# Fitting a nanobody to the helical face of a FeeM-domain protein

How does a binder cover a patch of small, nonpolar side chains when charged groups sit right beside it? That is the problem at this site on the N-acyl amino acid synthase FeeM catalytic core domain-containing protein. A helix exposes alanines alongside glutamates, which are costly to strip of water, and a neighbouring loop carries a tyrosine and threonines. All structures and outcomes here come from calculation, and none is measured.

Target sequence: MIPSFKESRRTPLNPFGGPPLELNSDFGELEGEALGLVERRYADRGLAVARERFSSRNEAGDVVCTARDGEKIVGTLTVRFDGADGLKADLLFAAELAEWRSTGVTLCEFGSLAVDKHSHDPRRVLAQVFHLGYLHAHRRARCERLIIEVNPRHVAFYRRWLGLLPYTTARHNPRVNAPAVLMSVDFATVREQIALWGGRPELLVSARSLYPLAWDEATEAAMLAKIA

Starting nanobody: EVQVVESGGGLVQPGGSLRLSCAASGFTDDMTIFAIAWYRQAPGNQHERVAIITTRGYAYYRDSVKGRFTISRDNAKNTGYLQMNSLKSEDTAVYYCATNVRYKSPPGLGDQYWGQGTQVTVSS

In silico complex, binder last:
Amino acid sequence: MIPSFKESRRTPLNPFGGPPLELNSDFGELEGEALGLVERRYADRGLAVARERFSSRNEAGDVVCTARDGEKIVGTLTVRFDGADGLKADLLFAAELAEWRSTGVTLCEFGSLAVDKHSHDPRRVLAQVFHLGYLHAHRRARCERLIIEVNPRHVAFYRRWLGLLPYTTARHNPRVNAPAVLMSVDFATVREQIALWGGRPELLVSARSLYPLAWDEATEAAMLAKIA
Amino acid sequence: EVQVVESGGGLVQPGGSLRLSCAASGFTDDMTIFAIAWYRQAPGNQHERVAIITTRGYAYYRDSVKGRFTISRDNAKNTGYLQMNSLKSEDTAVYYCATNVRYKSPPGLGDQYWGQGTQVTVSS
Repeated sequence: MIPSFKESRRTPLNPFGGPPLELNSDFGELEGEALGLVERRYADRGLAVARERFSSRNEAGDVVCTARDGEKIVGTLTVRFDGADGLKADLLFAAELAEWRSTGVTLCEFGSLAVDKHSHDPRRVLAQVFHLGYLHAHRRARCERLIIEVNPRHVAFYRRWLGLLPYTTARHNPRVNAPAVLMSVDFATVREQIALWGGRPELLVSARSLYPLAWDEATEAAMLAKIA
Repeated sequence: EVQVVESGGGLVQPGGSLRLSCAASGFTDDMTIFAIAWYRQAPGNQHERVAIITTRGYAYYRDSVKGRFTISRDNAKNTGYLQMNSLKSEDTAVYYCATNVRYKSPPGLGDQYWGQGTQVTVSS
């Protein structure tokens, strides 16, 4: 009898320490391979996907974040800044957004979040693409609150892994038959979680979140300088 | 039980005015109203937001009604108002009031209560 729990279960292979993902971002609309990933993930959820419904007509200030593993995009996220044209969430949640705006809180919306379920480490992909979105939204643009529209089946996931909280029950758009919940968190909380946990994948269970899979301080600083 | 009732709709000629009212009742101590909003729907079209007013008094308007419509509220009466001036044929729709509440428990969670709608018809 050979494999002890400690020896066989403590192999040097750490999925959280795998090869670095290539993270990039640029202004513009969701397109190409990144759009293809989003469409596949929406089809897996049984949702009708119309490209016009998920793209912004005023995308001059939008940022598309991507994560690559080799040549393949394995994660994507779009960052939309609040402004005169508003946020996509205004369609269903205008009153909630108006309440925050009326208190002087600056908003930023993450959308079109997709992770390839066949990637080597999809939780790390999510954590790092989310971290990149956070750098644009909070560290560079100084937005204070994150807005995301979430299908009800995913509310528990975003609450558990990223610390977002629901602010509504589900609302249904009958013309597209697509229920959504408004979820949000302040970026100061996100900043604290990244500072506390980032780059410490061995602490994943203790953190009760994905933040240990985010970048450490040195990697964050390098990425922040890159997107400047 | 929360009830929302609109009134003040009717038939009016272009250039005319109407004042819609939104009376809301039945809120429990667990509920805080944070916004009153007006939406409208013409036959065959999607709902569209017309105006929102927050408890702090900030008002937000659809571009097509800015300068013509004024939203207001009376917090003591849980009543919202939409003053509609310089009405146009494209303003013809059923107008719905939505009262938006936040619960204390769990903190931050909220909901939206709708009235049955009031018809506004602008025709010559």

Numbering is sequential along each chain, without an antibody scheme. In the starting model, the binder covers the helix with F34 of CDR1, framework R49, I52, T54, R56, Y58 and Y60 of CDR2, and N100 and R102 of CDR3. Binder residues 109 to 112 run along target Y167 to R171. Each variant is compared with the parent sequence, the best design up to that point.

## 1. Positions 54, 56 and 111

The mutations are T to W at position 54, R to S at position 56 and D to N at position 111, and predicted affinity falls sharply. In the parent, binder T54 rests on target A98 and S102, R56 on S102 and T103, and D111 hydrogen-bonds to target T169. The variant has no reliable pose. Tryptophan may crowd the helix, but its effect cannot be separated from the others.

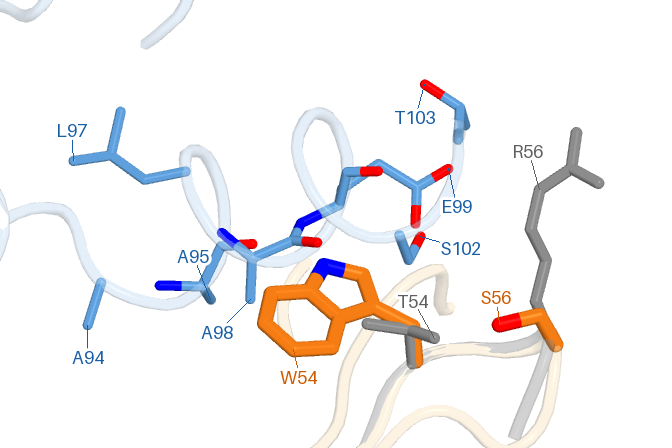
T to W at position 54 and R to S at position 56, laid onto the parent's pose near target A98, S102 and T103, with old side chains gray, new ones orange and target residues blue. These views use one predicted model apiece and draw its polar contacts as dashes; the text follows the consensus of the predictions, so the two can differ.

## 2. Positions 58, 109 and 110

With Y to V at position 58, L to F at position 109 and G to T at position 110, predicted affinity rises. Binder V58 keeps the contact with target S102, while F109 extends beyond target Y167 and T168 to T169. Binder T110 preserves glycine's backbone pairing with Y167 and adds hydrogen bonds to that backbone and to target E96. Both the broader ring and the new hydroxyl plausibly help, though neither is isolated. All three mutations enter the parent sequence.

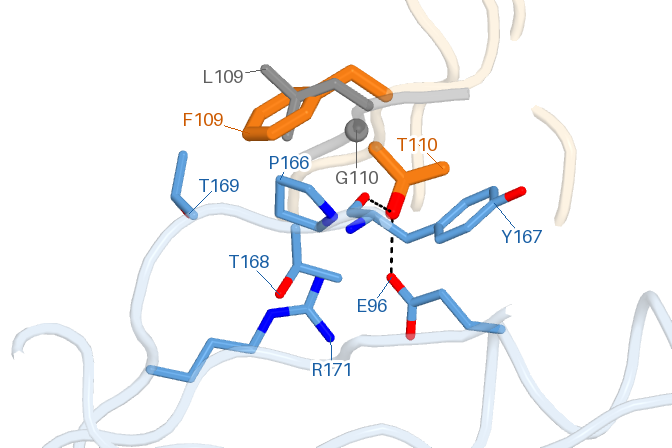
G to T at position 110 and L to F at position 109, with target E96 and P166 to T169.

## 3. Position 100

N to V at position 100 is strongly disfavored by the calculation. Binder N100 lies against target A95, and the valine variant cannot be placed with confidence. Valine would ordinarily suit an alanine neighbour, so this contact does not explain the result.

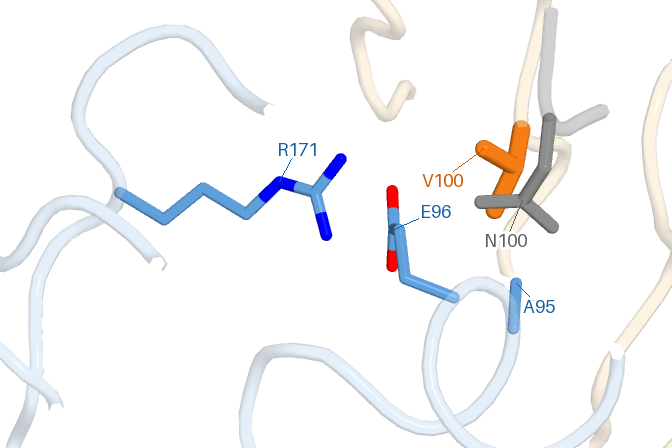
N to V at position 100, with target A95, E96 and R171.

## 4. Position 109

Predicted affinity falls with F to H at position 109. The parent's phenyl ring spans target Y167, T168 and T169, whereas the variant's placement is uncertain. A smaller, more polar ring probably covers this loop less well.

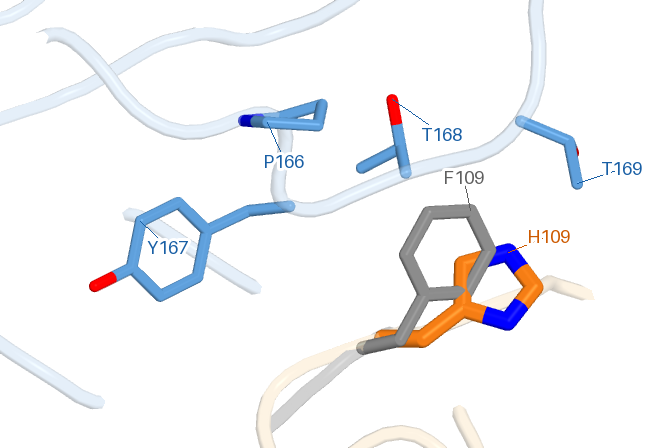
F to H at position 109, beside target P166 to T169.

## 5. Position 110

T to W at position 110 brings a large fall in predicted affinity. Binder T110 links target E96 to the Y167 backbone, and no dependable complex emerges with tryptophan. Glycine and threonine both fit here, which suggests that the indole is too bulky, besides lacking the hydroxyl.

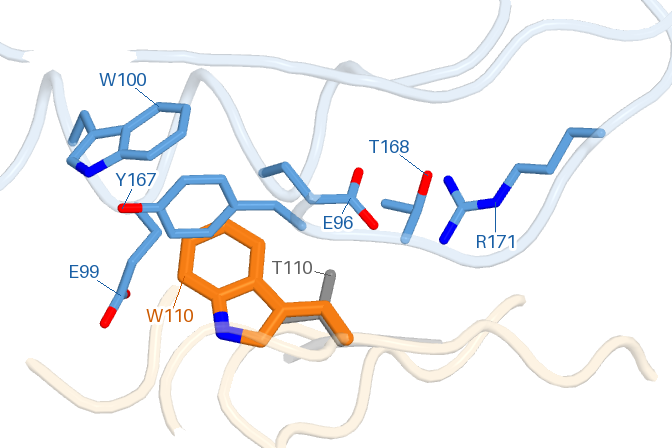
T to W at position 110, among target E96, W100, Y167 and T168.

## 6. Position 60

The calculation strongly disfavors Y to H at position 60. In the parent, binder Y60 lies across target A98 and R101 and hydrogen-bonds to the S102 backbone. The variant's pose is unresolved, but histidine is probably too short to supply both the packing and the bond.

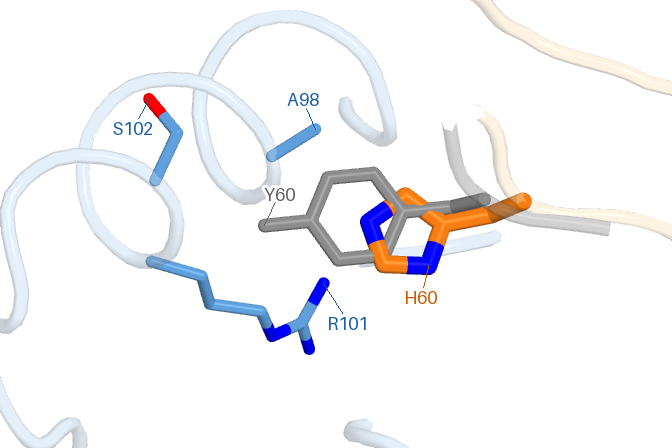
Y to H at position 60, with target A98, R101 and S102.

## 7. Position 52

For I to E at position 52, predicted affinity falls steeply. Binder I52 covers target A94 and A98, whose methyl groups offer nothing to a carboxylate. There is no trustworthy model of the variant, but the cost of burying a charge is a reasonable explanation.

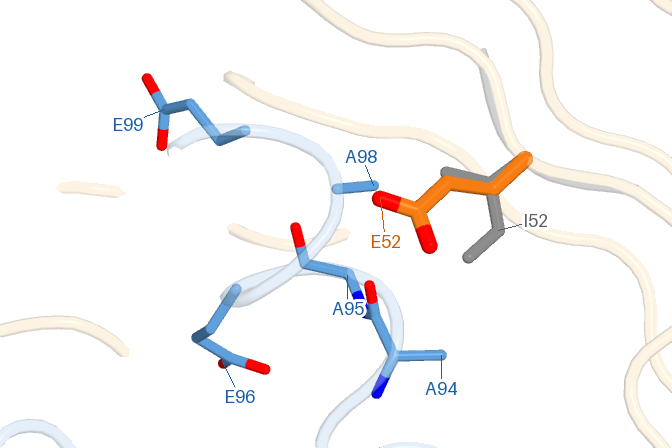
I to E at position 52, laid onto the parent's pose near target A94, A95 and A98.

## 8. Position 111

D to K at position 111 is disfavored by the calculation. Binder D111 only grazes target T169 and R171 in this parent. Lysine keeps just a marginal contact with R171, and binder F109 loses its packing against target Y167. Repulsion between lysine and arginine may unsettle this stretch of CDR3.

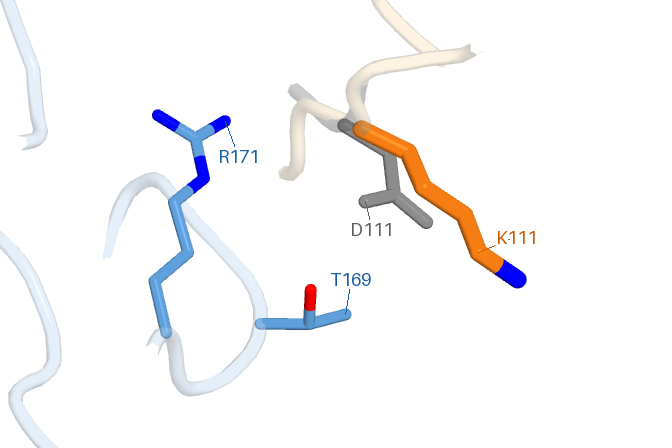
D to K at position 111, beside target T169 and R171.

## 9. Position 34

With F to Y at position 34, predicted affinity falls a long way. Binder F34 sits over target A95, E96 and E99, and the variant finds no convincing pose. Since only a hydroxyl is added, the ring's tip may have little room or no suitable hydrogen-bond partner.

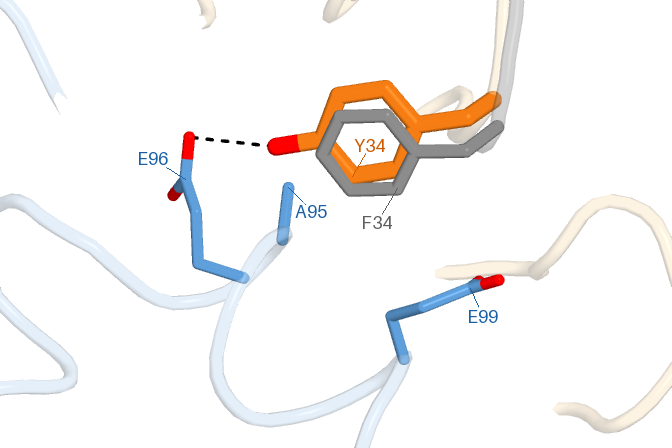
F to Y at position 34, with target A95, E96 and E99.

## 10. Position 35

A to L at position 35 is heavily disfavored by the calculation. Binder A35 just brushes target A95, and the leucine complex is poorly defined. A light contact need not mean spare room: leucine could collide with the helix or with the binder's own side chains.

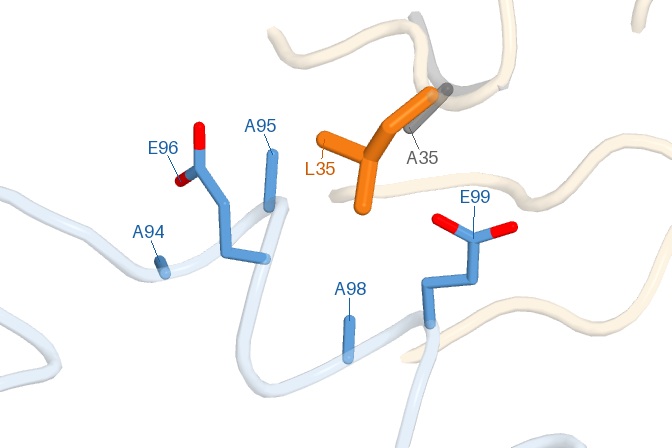
A to L at position 35, laid onto the parent's pose near target A94, A95 and E96.

## 11. Position 52

I to V at position 52 leaves predicted affinity about the same. Valine keeps target A98 but lets go of A94, while binder A35 settles against target A95. Binder T54 loses target S102, and F109 loses Y167 and T169. A smaller hydrophobe thus seems tolerable despite the shifted contacts, and the parent retains isoleucine.

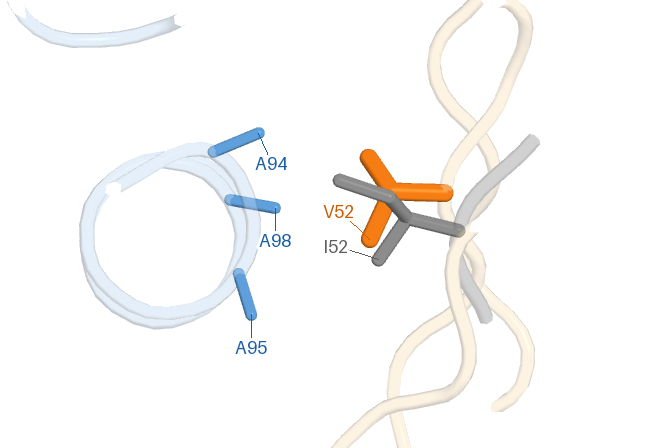
I to V at position 52, with target A94, A95 and A98.

## 12. Positions 35, 58 and 102

This variant combines A to D at position 35, V to T at position 58 and R to T at position 102, and predicted affinity falls sharply. In the parent, binder A35 is near target A95, V58 touches target S102, and binder R102 forms a salt bridge with target E99. No reliable pose results. Adding an acid and removing a base beside an acidic helix could both hurt, but the blame cannot be apportioned.

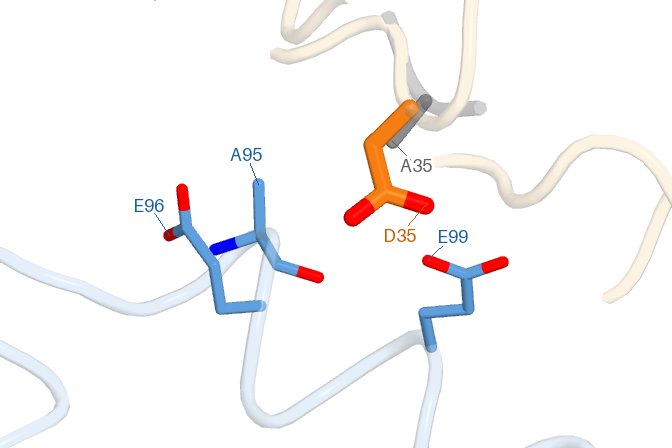
A to D at position 35, laid onto the parent's pose near target A95, E96 and E99.

## 13. Positions 60, 102 and 111

Together, Y to T at position 60, R to E at position 102 and D to N at position 111 are disfavored by the calculation. Binder T60 and E102 make no lasting contact, and I52 loses target A98. In exchange, binder N111 hydrogen-bonds to target T169, A35 meets A95, and R56 takes over the salt bridge to E99. These gains apparently do not cover the losses.

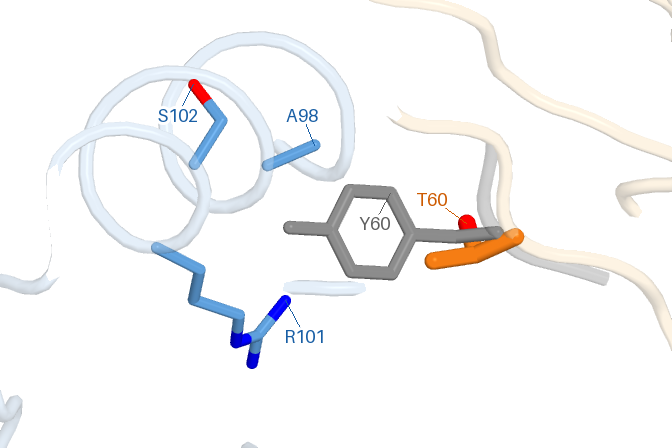
Y to T at position 60, with target A98, R101 and S102.

## 14. Positions 60, 100 and 111

With Y to H at position 60, N to I at position 100 and D to Y at position 111, predicted affinity falls steeply. The parent residues meet the helix or skim target T169 and R171, but their replacements cannot be located reliably. H60 alone is strongly disfavored in variant 6, so this says little about the other two mutations.

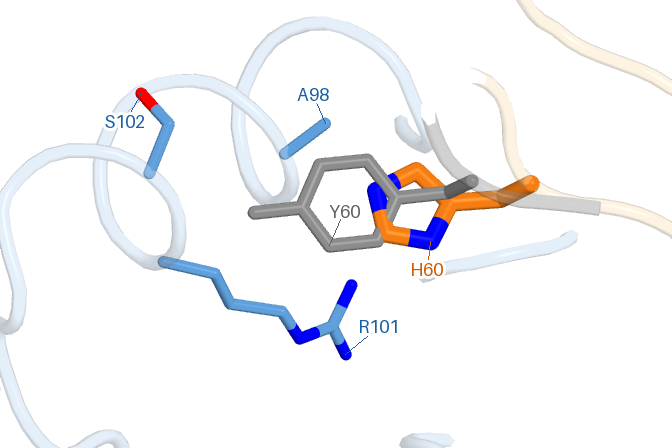
Y to H at position 60, near target A98, R101 and S102.

## 15. Position 108

After G to R at position 108, predicted affinity is essentially unchanged. Arginine leans on target Y167, which glycine hardly reaches. The cost of ordering a long side chain may cancel that gain, and glycine stays in the parent.

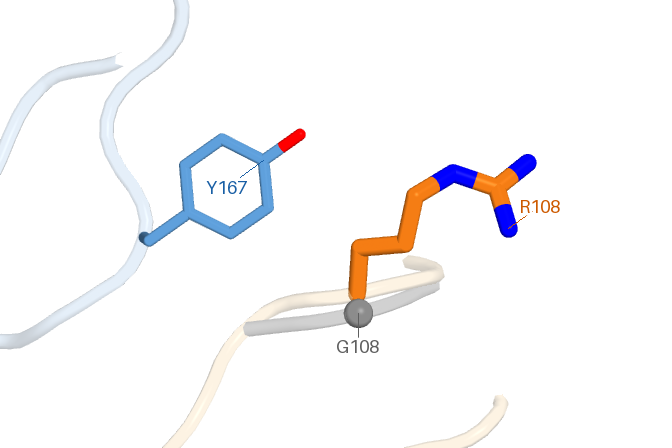
G to R at position 108, beside target Y167.

## 16. Position 55

T to S at position 55 is strongly favored by the calculation. Binder T55 has no persistent target contact, whereas serine hydrogen-bonds to target E99 through both backbone and side chain. Binder T54 now also touches E99, and R56 regains target T103. Removing the methyl group probably lets CDR2 approach the carboxylate more closely. S55 joins the parent sequence.

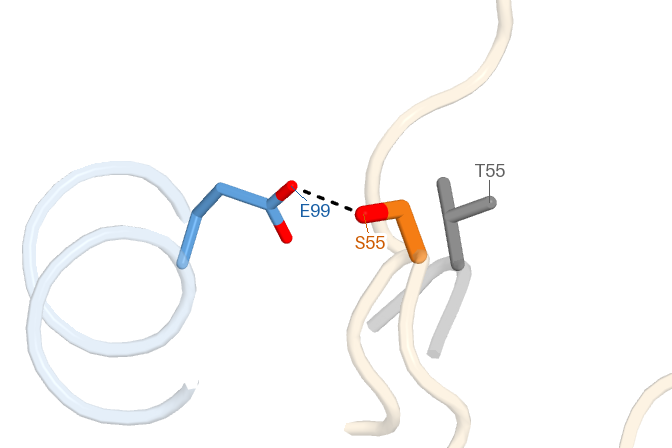
T to S at position 55, with target E99.

## 17. Position 100

On this parent, N to V at position 100 makes predicted affinity rise. Valine meets target A95, as asparagine does. Binder I52 gains target A95, Y60 gains packing on S102, and T110 adds backbone pairing with T169. Meanwhile, binder T54 and R56 leave target S102, and T110 loses its packing against E96.

The same mutation is strongly disfavored in variant 3, and the two parents differ only at position 55. Perhaps valine's nonpolar surface pays off only once S55 anchors CDR2. The mutation is kept.

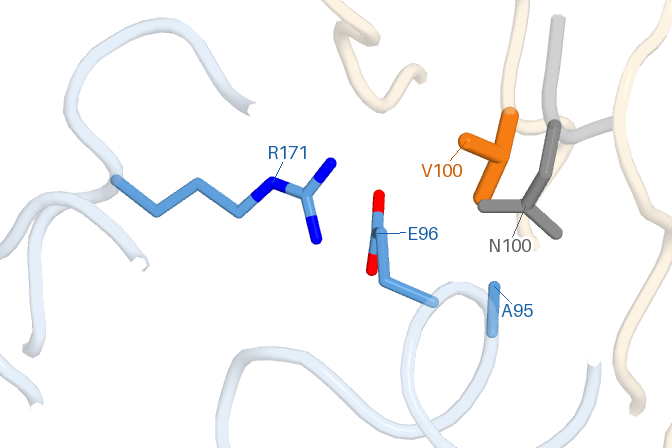
N to V at position 100, near target A95, E96 and R171.

## What this target wants from a binder

The best design is variant 17, which carries S55, V58, V100, F109 and T110. Its modelled interface is confident, and its predicted affinity is far above that of the start.

Final sequence: EVQVVESGGGLVQPGGSLRLSCAASGFTDDMTIFAIAWYRQAPGNQHERVAIITSRGVAYYRDSVKGRFTISRDNAKNTGYLQMNSLKSEDTAVYYCATVVRYKSPPGFTDQYWGQGTQVTVSS

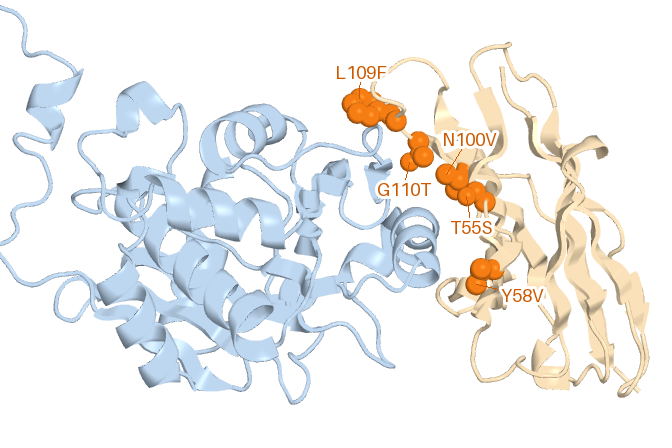
The whole final complex, with the target pale blue, the binder pale orange and side chains that differ from the start as orange spheres.

Over target A94, A95 and A98, the predictions favor closely fitted, largely nonpolar cover: binder F34, a small A35, isoleucine or valine at 52, and Y60, which also bonds to the target S102 backbone. Valine at 100 is favored with S55 but not with T55. The target's glutamates are met by small hydroxyl residues, binder S55 for E99 and T110 for E96, while the earlier salt bridge from binder R102 is not among the final contacts.

Along the target loop, the preferred model lays binder F109 across P166 to T169 and pairs the T110 backbone with Y167 and T169. Binder D111 bonds to T169, and Q112 rests on R171.

The predictions argue against bulk at binder positions 35 and 110, tyrosine at 34, an acid at 52, histidine at 60 or 109, and lysine at 111. Each preference is computed on a particular parent, so a disfavored mutation can deserve another look once the interface changes.